How does a protein grip a patch of exposed aromatic rings bordered by charged and polar loops? This site on a CSD domain-containing protein from Pedobacter poses that problem, and the binder here is a nanobody. All structures and binding changes below are computational predictions, not observations.

The target sequence: MPRGTVKWYNPSRGFGFICPEDGTEFVFADCEKVVGHQKELKEGIEVDYQVLNLKNGKQAVEIKMLNRN

The starting nanobody: QVQLVESGGGLVQPGGSLRLSCVASGFSFSTNEEVVLGWFRQAPGKEREGLSLIGTDTGAVTSYSDSVKGRFTISRDNAKNTVYLQMNSLKPEDTAVYYCVAVIRIRGSWTLYWGQGTQVTVSS

The predicted pose of the binder on its target:
Amino acid sequence: MPRGTVKWYNPSRGFGFICPEDGTEFVFADCEKVVGHQKELKEGIEVDYQVLNLKNGKQAVEIKMLNRN
Amino acid sequence: QVQLVESGGGLVQPGGSLRLSCVASGFSFSTNEEVVLGWFRQAPGKEREGLSLIGTDTGAVTSYSDSVKGRFTISRDNAKNTVYLQMNSLKPEDTAVYYCVAVIRIRGSWTLYWGQGTQVTVSS
Repeated sequence: MPRGTVKWYNPSRGFGFICPEDGTEFVFADCEKVVGHQKELKEGIEVDYQVLNLKNGKQAVEIKMLNRN
Repeated sequence: QVQLVESGGGLVQPGGSLRLSCVASGFSFSTNEEVVLGWFRQAPGKEREGLSLIGTDTGAVTSYSDSVKGRFTISRDNAKNTVYLQMNSLKPEDTAVYYCVAVIRIRGSWTLYWGQGTQVTVSS
């Protein structure tokens, strides 16, 4: 399962990017693709996700936040 | 269809400056409700690094990557559908392909668009 870190999350717009841990290119992350009821992300949080390959690039789906405290 | 075309790259000596431009077509900054523009770069053998984003509605700019903060400035001209990256005090480690990116909300969904990239080489 791909894993990465959220970068440049814009809470007012609800998107950011995931920096994959394997060093591949950034994946676009829409908070509406977060699993569960709370559709939000946080800058710097680790996530598990799946990649959807679109004509205009990769997008993350089924995003799960991992850094629970 | 949406297209982003970067220009202004080239060879420059350390300490020099360049100004990159990215012209968007297939949409208008003035008529789209939510458009965010930005610059990424990819140095040889490294992951693609985000530099900064700018919103076309407010002009709000994100924090810059630590590697370029204080040296690079993002700006825009909505009338020309253009975003700029002013790069000052260039270093050899700034050598990369620089990509323009646009994030556009169309019918309630965010869509990401990338330019083809422009090469910047900083060397003596």

Numbering runs sequentially along each chain, with no antibody scheme. At the start, the nanobody covers target Trp8, Phe15, Phe17, Phe26 and Phe28, while its Arg48 and Asp57 form salt bridges with target Glu25 and Arg13, respectively. Each round edits the parent, the best nanobody so far, and only improvements are carried forward.

Does valine in place of Leu53, with leucine in place of Val103, improve predicted binding? Leu53 in CDR2 rests on target Trp8, and Val103 in CDR3 on target Phe15 and Phe28. No, the pair makes it worse. No reliable pose emerges, so contacts cannot show which edit is responsible.

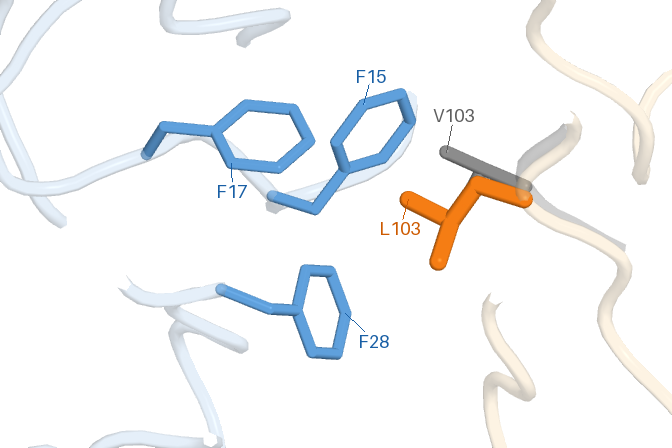
Leucine (orange) in place of Val103 (gray), with target Phe15, Phe17 and Phe28 in blue. The close-ups each come from a single predicted structure, whose polar contacts are dashed; a bond that most other predictions lack is treated as absent in the text.

Is asparagine in place of Gly55, a CDR2 residue that only grazes target Arg13, a neutral change? No, it is predicted to be beneficial, and this variant becomes the parent. Asn55 hydrogen-bonds to target Asn10, probably helping by reaching a polar partner that glycine, with no side chain, cannot.

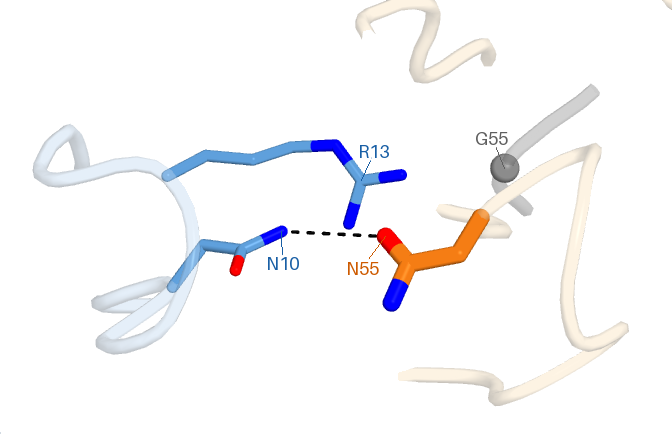
Asparagine in place of Gly55, with target Asn10 and Arg13.

Does lysine in place of Val36, with tyrosine in place of Thr111, compromise recognition? Val36 in CDR1 lies against target Arg13 and Phe15, while Thr111 in CDR3 brushes target Asn56. Yes, predicted recognition suffers badly. The pose is uncertain, though lysine's positive charge may be unwelcome beside the arginine.

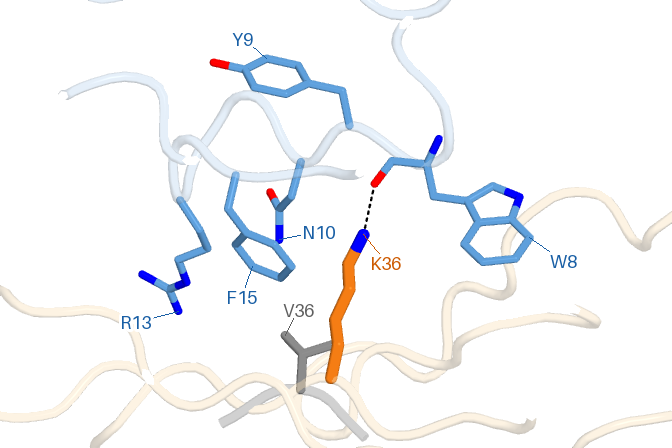
Lysine in place of Val36, with target Trp8, Asn10, Arg13 and Phe15.

Would a variant with tryptophan in place of Val103, which touches target Phe15 and Phe28, outcompete the parent? No, it would be expected to lose. The model settles on no clear pose; the double ring may be too bulky for the space against these phenylalanines.

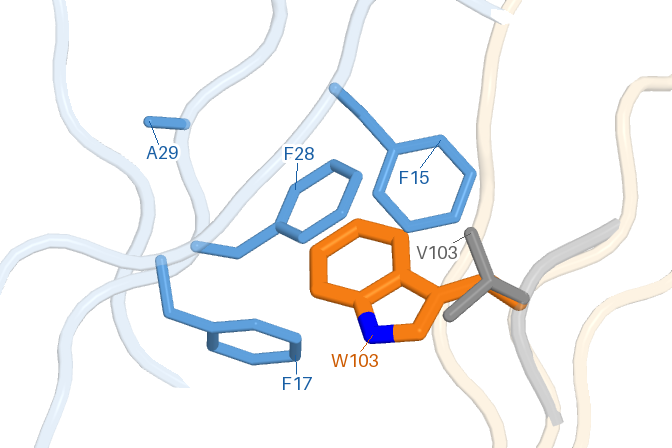
Tryptophan in place of Val103, laid onto the parent's pose, with target Phe15, Phe17 and Phe28.

Does asparagine in place of Glu34, with isoleucine in place of Val103, improve binding? Glu34 in CDR1 scarcely reaches target Arg13, and Val103 meets target Phe15 and Phe28. Yes, predicted binding improves, and both edits are kept. Asn34 makes no lasting contact, while Ile103 adds target Phe17 to valine's partners. One extra carbon plausibly fills a gap, although the round does not separate the edits.

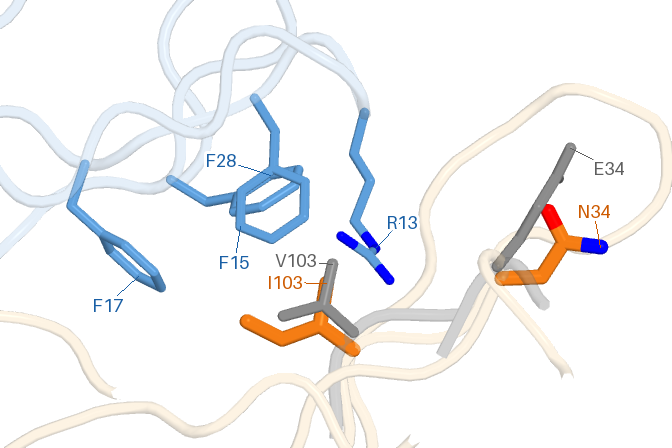
Isoleucine in place of Val103 and asparagine in place of Glu34, with target Arg13, Phe15, Phe17 and Phe28.

Is valine in place of Trp110, with asparagine in place of Leu112, neutral for binding? In CDR3, Trp110 covers target Arg13, Phe15 and Phe28 and hydrogen-bonds to the arginine's backbone. Leu112 touches target Phe17 and Phe28, and its backbone bonds to target Asn56. No, the pair is predicted to be highly detrimental. No dependable pose results, but lost hydrophobic cover is a likely cause.

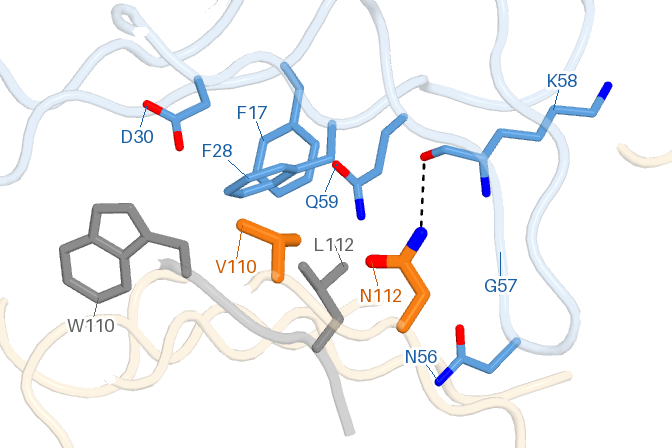
Valine in place of Trp110 and asparagine in place of Leu112, with target Phe17, Phe28 and Asn56.

Does asparagine in place of Val36, with leucine in place of Thr62, compromise recognition? Val36 contacts target Arg13 and Phe15, and Thr62 in CDR2 leans on target Trp8. Yes, modelled recognition is compromised. Asn36 keeps valine's partners and hydrogen-bonds to the arginine, but Leu62 trades the tryptophan for target Asn10. Framework Ser63 loses its backbone bond to target Trp8, and Glu47 and Arg48 lose contacts with target Glu25, losses that may outweigh the new bond.

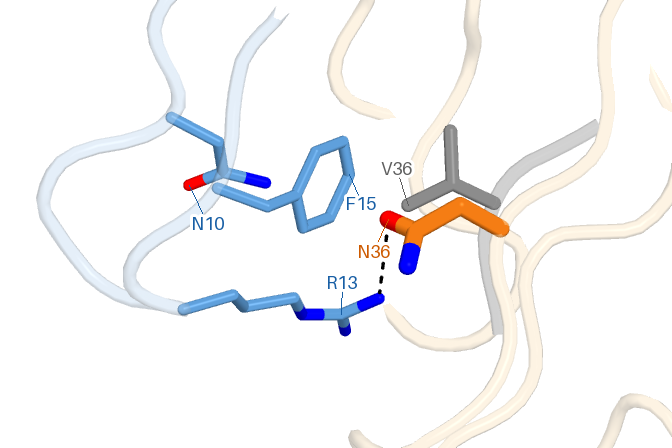
Asparagine in place of Val36, with target Asn10, Arg13 and Phe15.

Would a variant with methionine in place of Glu33 and isoleucine in place of Thr62 outcompete the parent? Glu33 in CDR1 bonds through its backbone to target Arg13, and Thr62 touches target Trp8. No, it is predicted to lose heavily. Met33 retains the bond and binder Asn55 gains one to the same arginine, but Ile62 leaves the tryptophan and merely skims target Asn10. Binder Ser63 again loses its bond, suggesting that larger hydrophobes at 62 disturb this stretch.

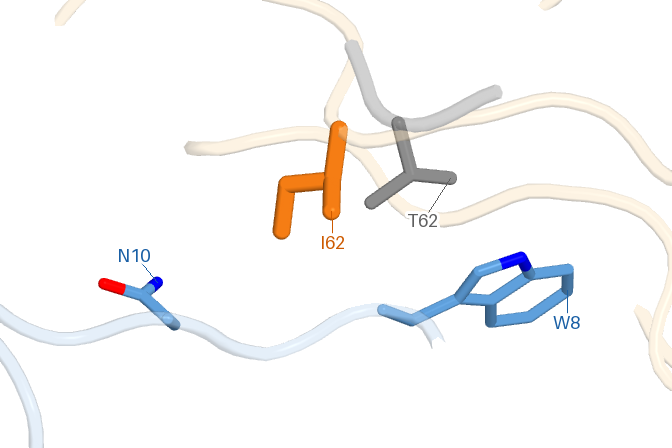
Isoleucine in place of Thr62, with target Trp8 and Asn10.

Does glutamate in place of Val36, with glutamine in place of Trp110, improve binding? Both parent residues touch target Arg13 and Phe15, and Trp110 also covers target Phe28. No, computed binding worsens. Glu36 bonds to target Asn10, while Gln110 preserves the hydrogen bond to the arginine's backbone and reaches target Asp30. The phenylalanine contacts survive, but neither newcomer packs against the arginine, and binder Asp57 loses its salt bridge there, which may explain the decline.

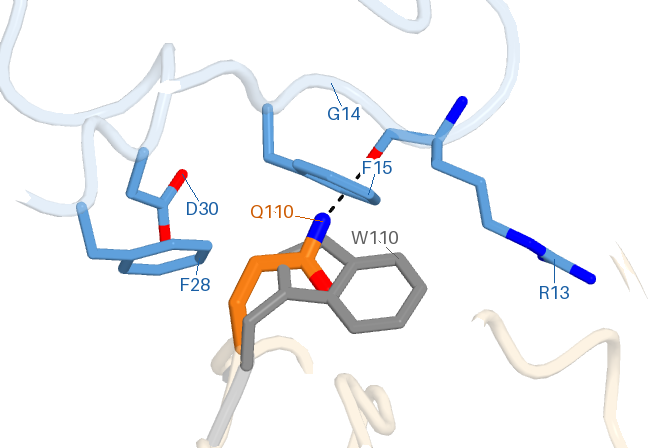
Glutamine in place of Trp110, with target Arg13, Phe15, Phe28 and Asp30.

Is tryptophan in place of Ile103, with tyrosine in place of Trp110, a neutral change? Ile103 sits against target Phe15, Phe17 and Phe28, and Trp110 against target Arg13, Phe15 and Phe28. No, the predicted damage is large. There is no trustworthy pose, but tryptophan at 103 is unfavorable even alone, so crowding is a reasonable suspect.

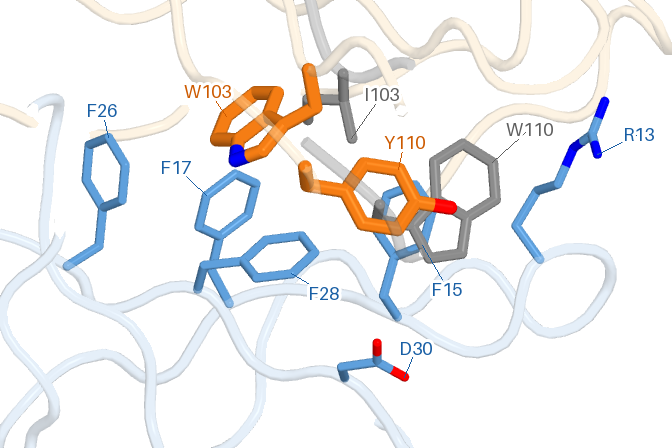
Tyrosine in place of Trp110 and tryptophan in place of Ile103, with target Arg13, Phe15, Phe17 and Phe28.

Does methionine in place of Leu53, which in this parent touches target Trp8 and Phe17, compromise recognition? Yes, predicted recognition weakens. Met53 holds only the tryptophan, suggesting that branched leucine fits between the two rings better than a flexible, unbranched chain.

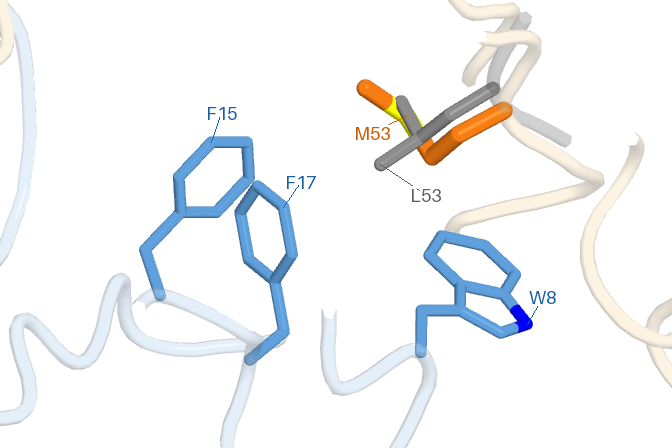
Methionine in place of Leu53, with target Trp8, Phe15 and Phe17.

Would a variant with glutamine in place of Asn55 and tryptophan in place of Leu112 outcompete the parent? Asn55 bonds to target Asn10, and Leu112 lies on target Phe17 and Phe28. No, it would be expected to fall far behind. Gln55 keeps the bond and adds target Trp8, while Trp112 exchanges target Phe17 for packing against target Asn56 and Gly57. The pose shifts, perhaps to accommodate the larger ring: binder Phe40 leaves target Trp8 and Phe17, and binder Val36 leaves target Arg13.

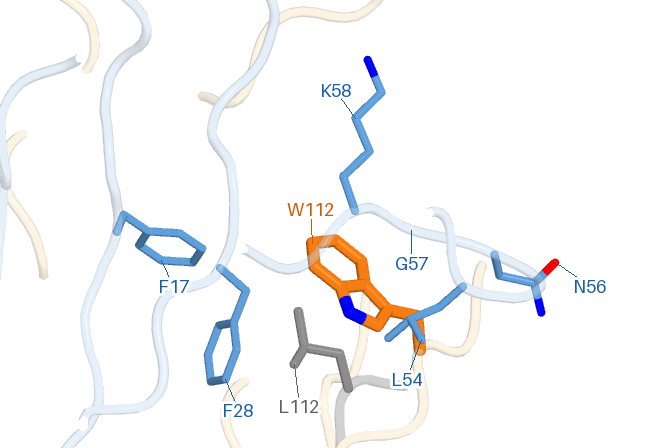
Tryptophan in place of Leu112, with target Phe17, Phe28, Asn56 and Gly57.

Does tryptophan in place of Val36, with leucine in place of Trp110, improve binding? The parent residues share target Arg13 and Phe15, with Trp110 extending to target Phe28. No, predicted binding is much worse. Without a credible pose, crowding at 36 and the loss of tryptophan's hydrogen bond at 110 remain guesses.

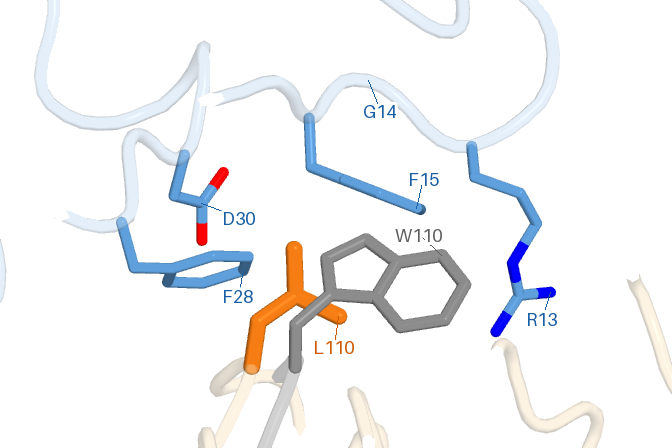
Leucine in place of Trp110, with target Arg13, Phe15 and Phe28.

Is lysine in place of Glu33, with aspartate in place of Asn55, neutral for binding? The Glu33 backbone bonds to target Arg13, and Asn55 to target Asn10. No, the predicted benefit is large, and both edits pass to the new parent. Lys33 keeps the backbone bond, Asp55 forms a salt bridge with target Arg13, and binder Asn34 gains a hydrogen bond to it. Binder Val36 and Asp57 lose their contacts with that arginine. A better-placed negative charge may explain the gain, though either edit could contribute.

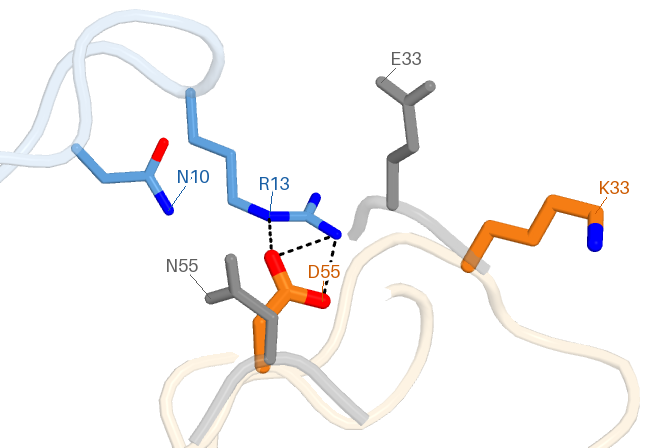
Aspartate in place of Asn55 and lysine in place of Glu33, with target Asn10 and Arg13.

Does glutamine in place of Val36, with aspartate in place of Trp110, compromise recognition? Val36 now touches just target Phe15, while Trp110 spans target Arg13, Phe15 and Phe28. Yes, severely, according to the prediction. Gln36 bonds to target Asn10, Asp110 forms a salt bridge with the arginine, and binder Arg105 bonds to its backbone. However, position 36 leaves target Phe15, binder Leu53 leaves target Phe17, and binder Glu47 loses its bond to target Glu25. The new polar links apparently cannot repay poorer cover of the rings.

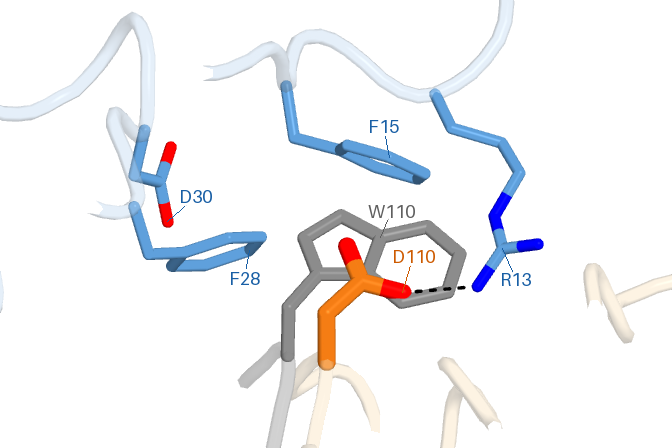
Aspartate in place of Trp110, with target Arg13, Phe15, Phe28 and Asp30.

Would a variant with glutamine in place of Asp55 and phenylalanine in place of Trp110 outcompete the parent? Asp55 pairs with the charge of target Arg13, and Trp110 bonds to its backbone while covering target Phe15 and Phe28. No, it is predicted to lose by a wide margin. Gln55 touches the arginine and bonds to target Asn10; Phe110 keeps the rings and adds target Gly14 and Asp30. The arginine loses its salt bridge and its hydrogen bonds with binder positions 34 and 110, probably the main cost.

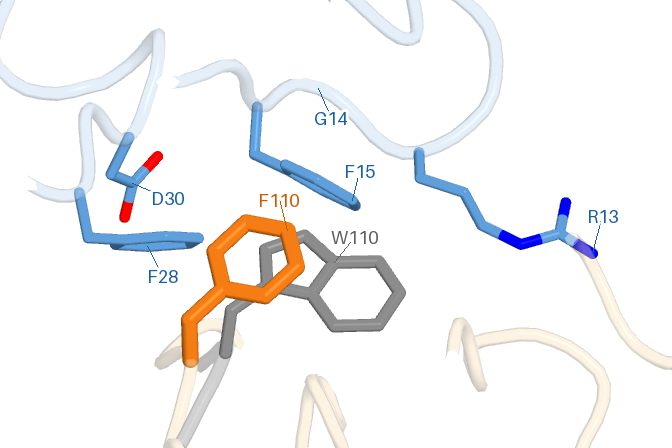
Phenylalanine in place of Trp110, with target Arg13, Gly14, Phe15, Phe28 and Asp30.

Does glutamine in place of Val35, with histidine in place of Leu112, improve binding? Val35 in CDR1 hardly meets target Arg13, whereas Leu112 rests on target Phe17 and Phe28. No, modelled binding is far worse. Gln35 stays marginal, and His112 gains target Gly57 and a bond to the backbone of target Asn56 but abandons Phe17. That lost packing may matter, as may an effect of Gln35 on its own loop.

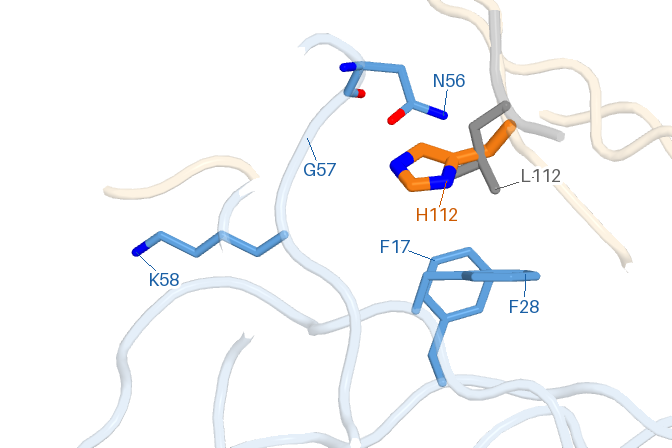
Histidine in place of Leu112, with target Phe17, Phe28, Asn56 and Gly57.

Is tryptophan in place of both Val36 and Arg105 a neutral change? Val36 contacts target Phe15, and Arg105 in CDR3 lightly brushes target Arg13. No, it is predicted to be very harmful. No convincing pose explains why, though every variant replacing Val36 fares worse, always alongside another edit.

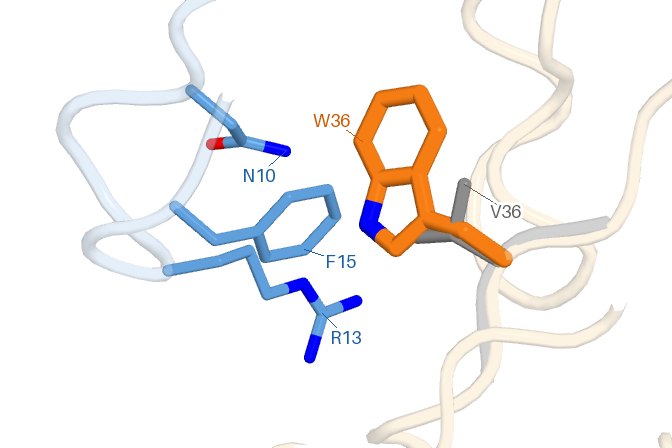
Tryptophan in place of Val36, with target Asn10, Arg13 and Phe15.

The best design carries lysine in place of Glu33, asparagine in place of Glu34, aspartate in place of Gly55 and isoleucine in place of Val103. It is predicted to bind far better than the start.

Its sequence: QVQLVESGGGLVQPGGSLRLSCVASGFSFSTNKNVVLGWFRQAPGKEREGLSLIDTDTGAVTSYSDSVKGRFTISRDNAKNTVYLQMNSLKPEDTAVYYCVAIIRIRGSWTLYWGQGTQVTVSS

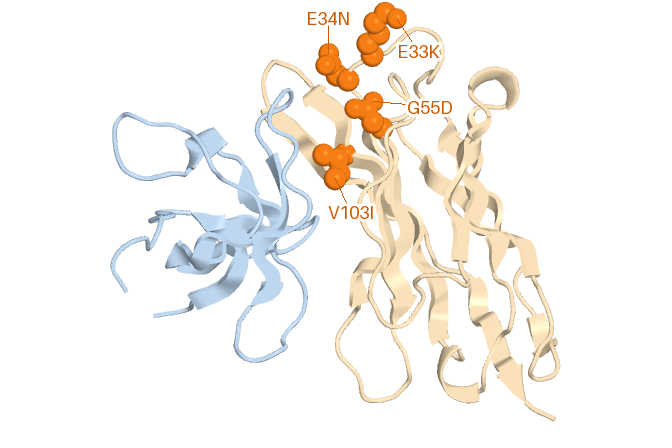
The final complex, with the target pale blue, the binder pale orange and side chains that differ from the start as orange spheres.

Against the target's aromatic rings, the predictions favor modest, branched hydrophobes: binder Val36, Leu53, Ile103 and Leu112, alongside framework Phe40. At 110 they favor tryptophan, which combines a broad ring with a hydrogen bond to the backbone of target Arg13. That arginine appears best served by aspartate at 55, supported by binder Asn34 and the backbone at 33. Binder Thr62 and Ser63 hold target Trp8, while framework Glu47 and Arg48 engage target Glu25 and framework Trp114 bonds to target Asn56.

The predictions argue most directly against tryptophan at 103 and methionine at 53. Less certainly, because those edits come in pairs, they discourage polar or bulky residues at 36 and 112, larger hydrophobes at 62, and replacing Trp110. They favor added polar contacts where the packing against the rings stays intact.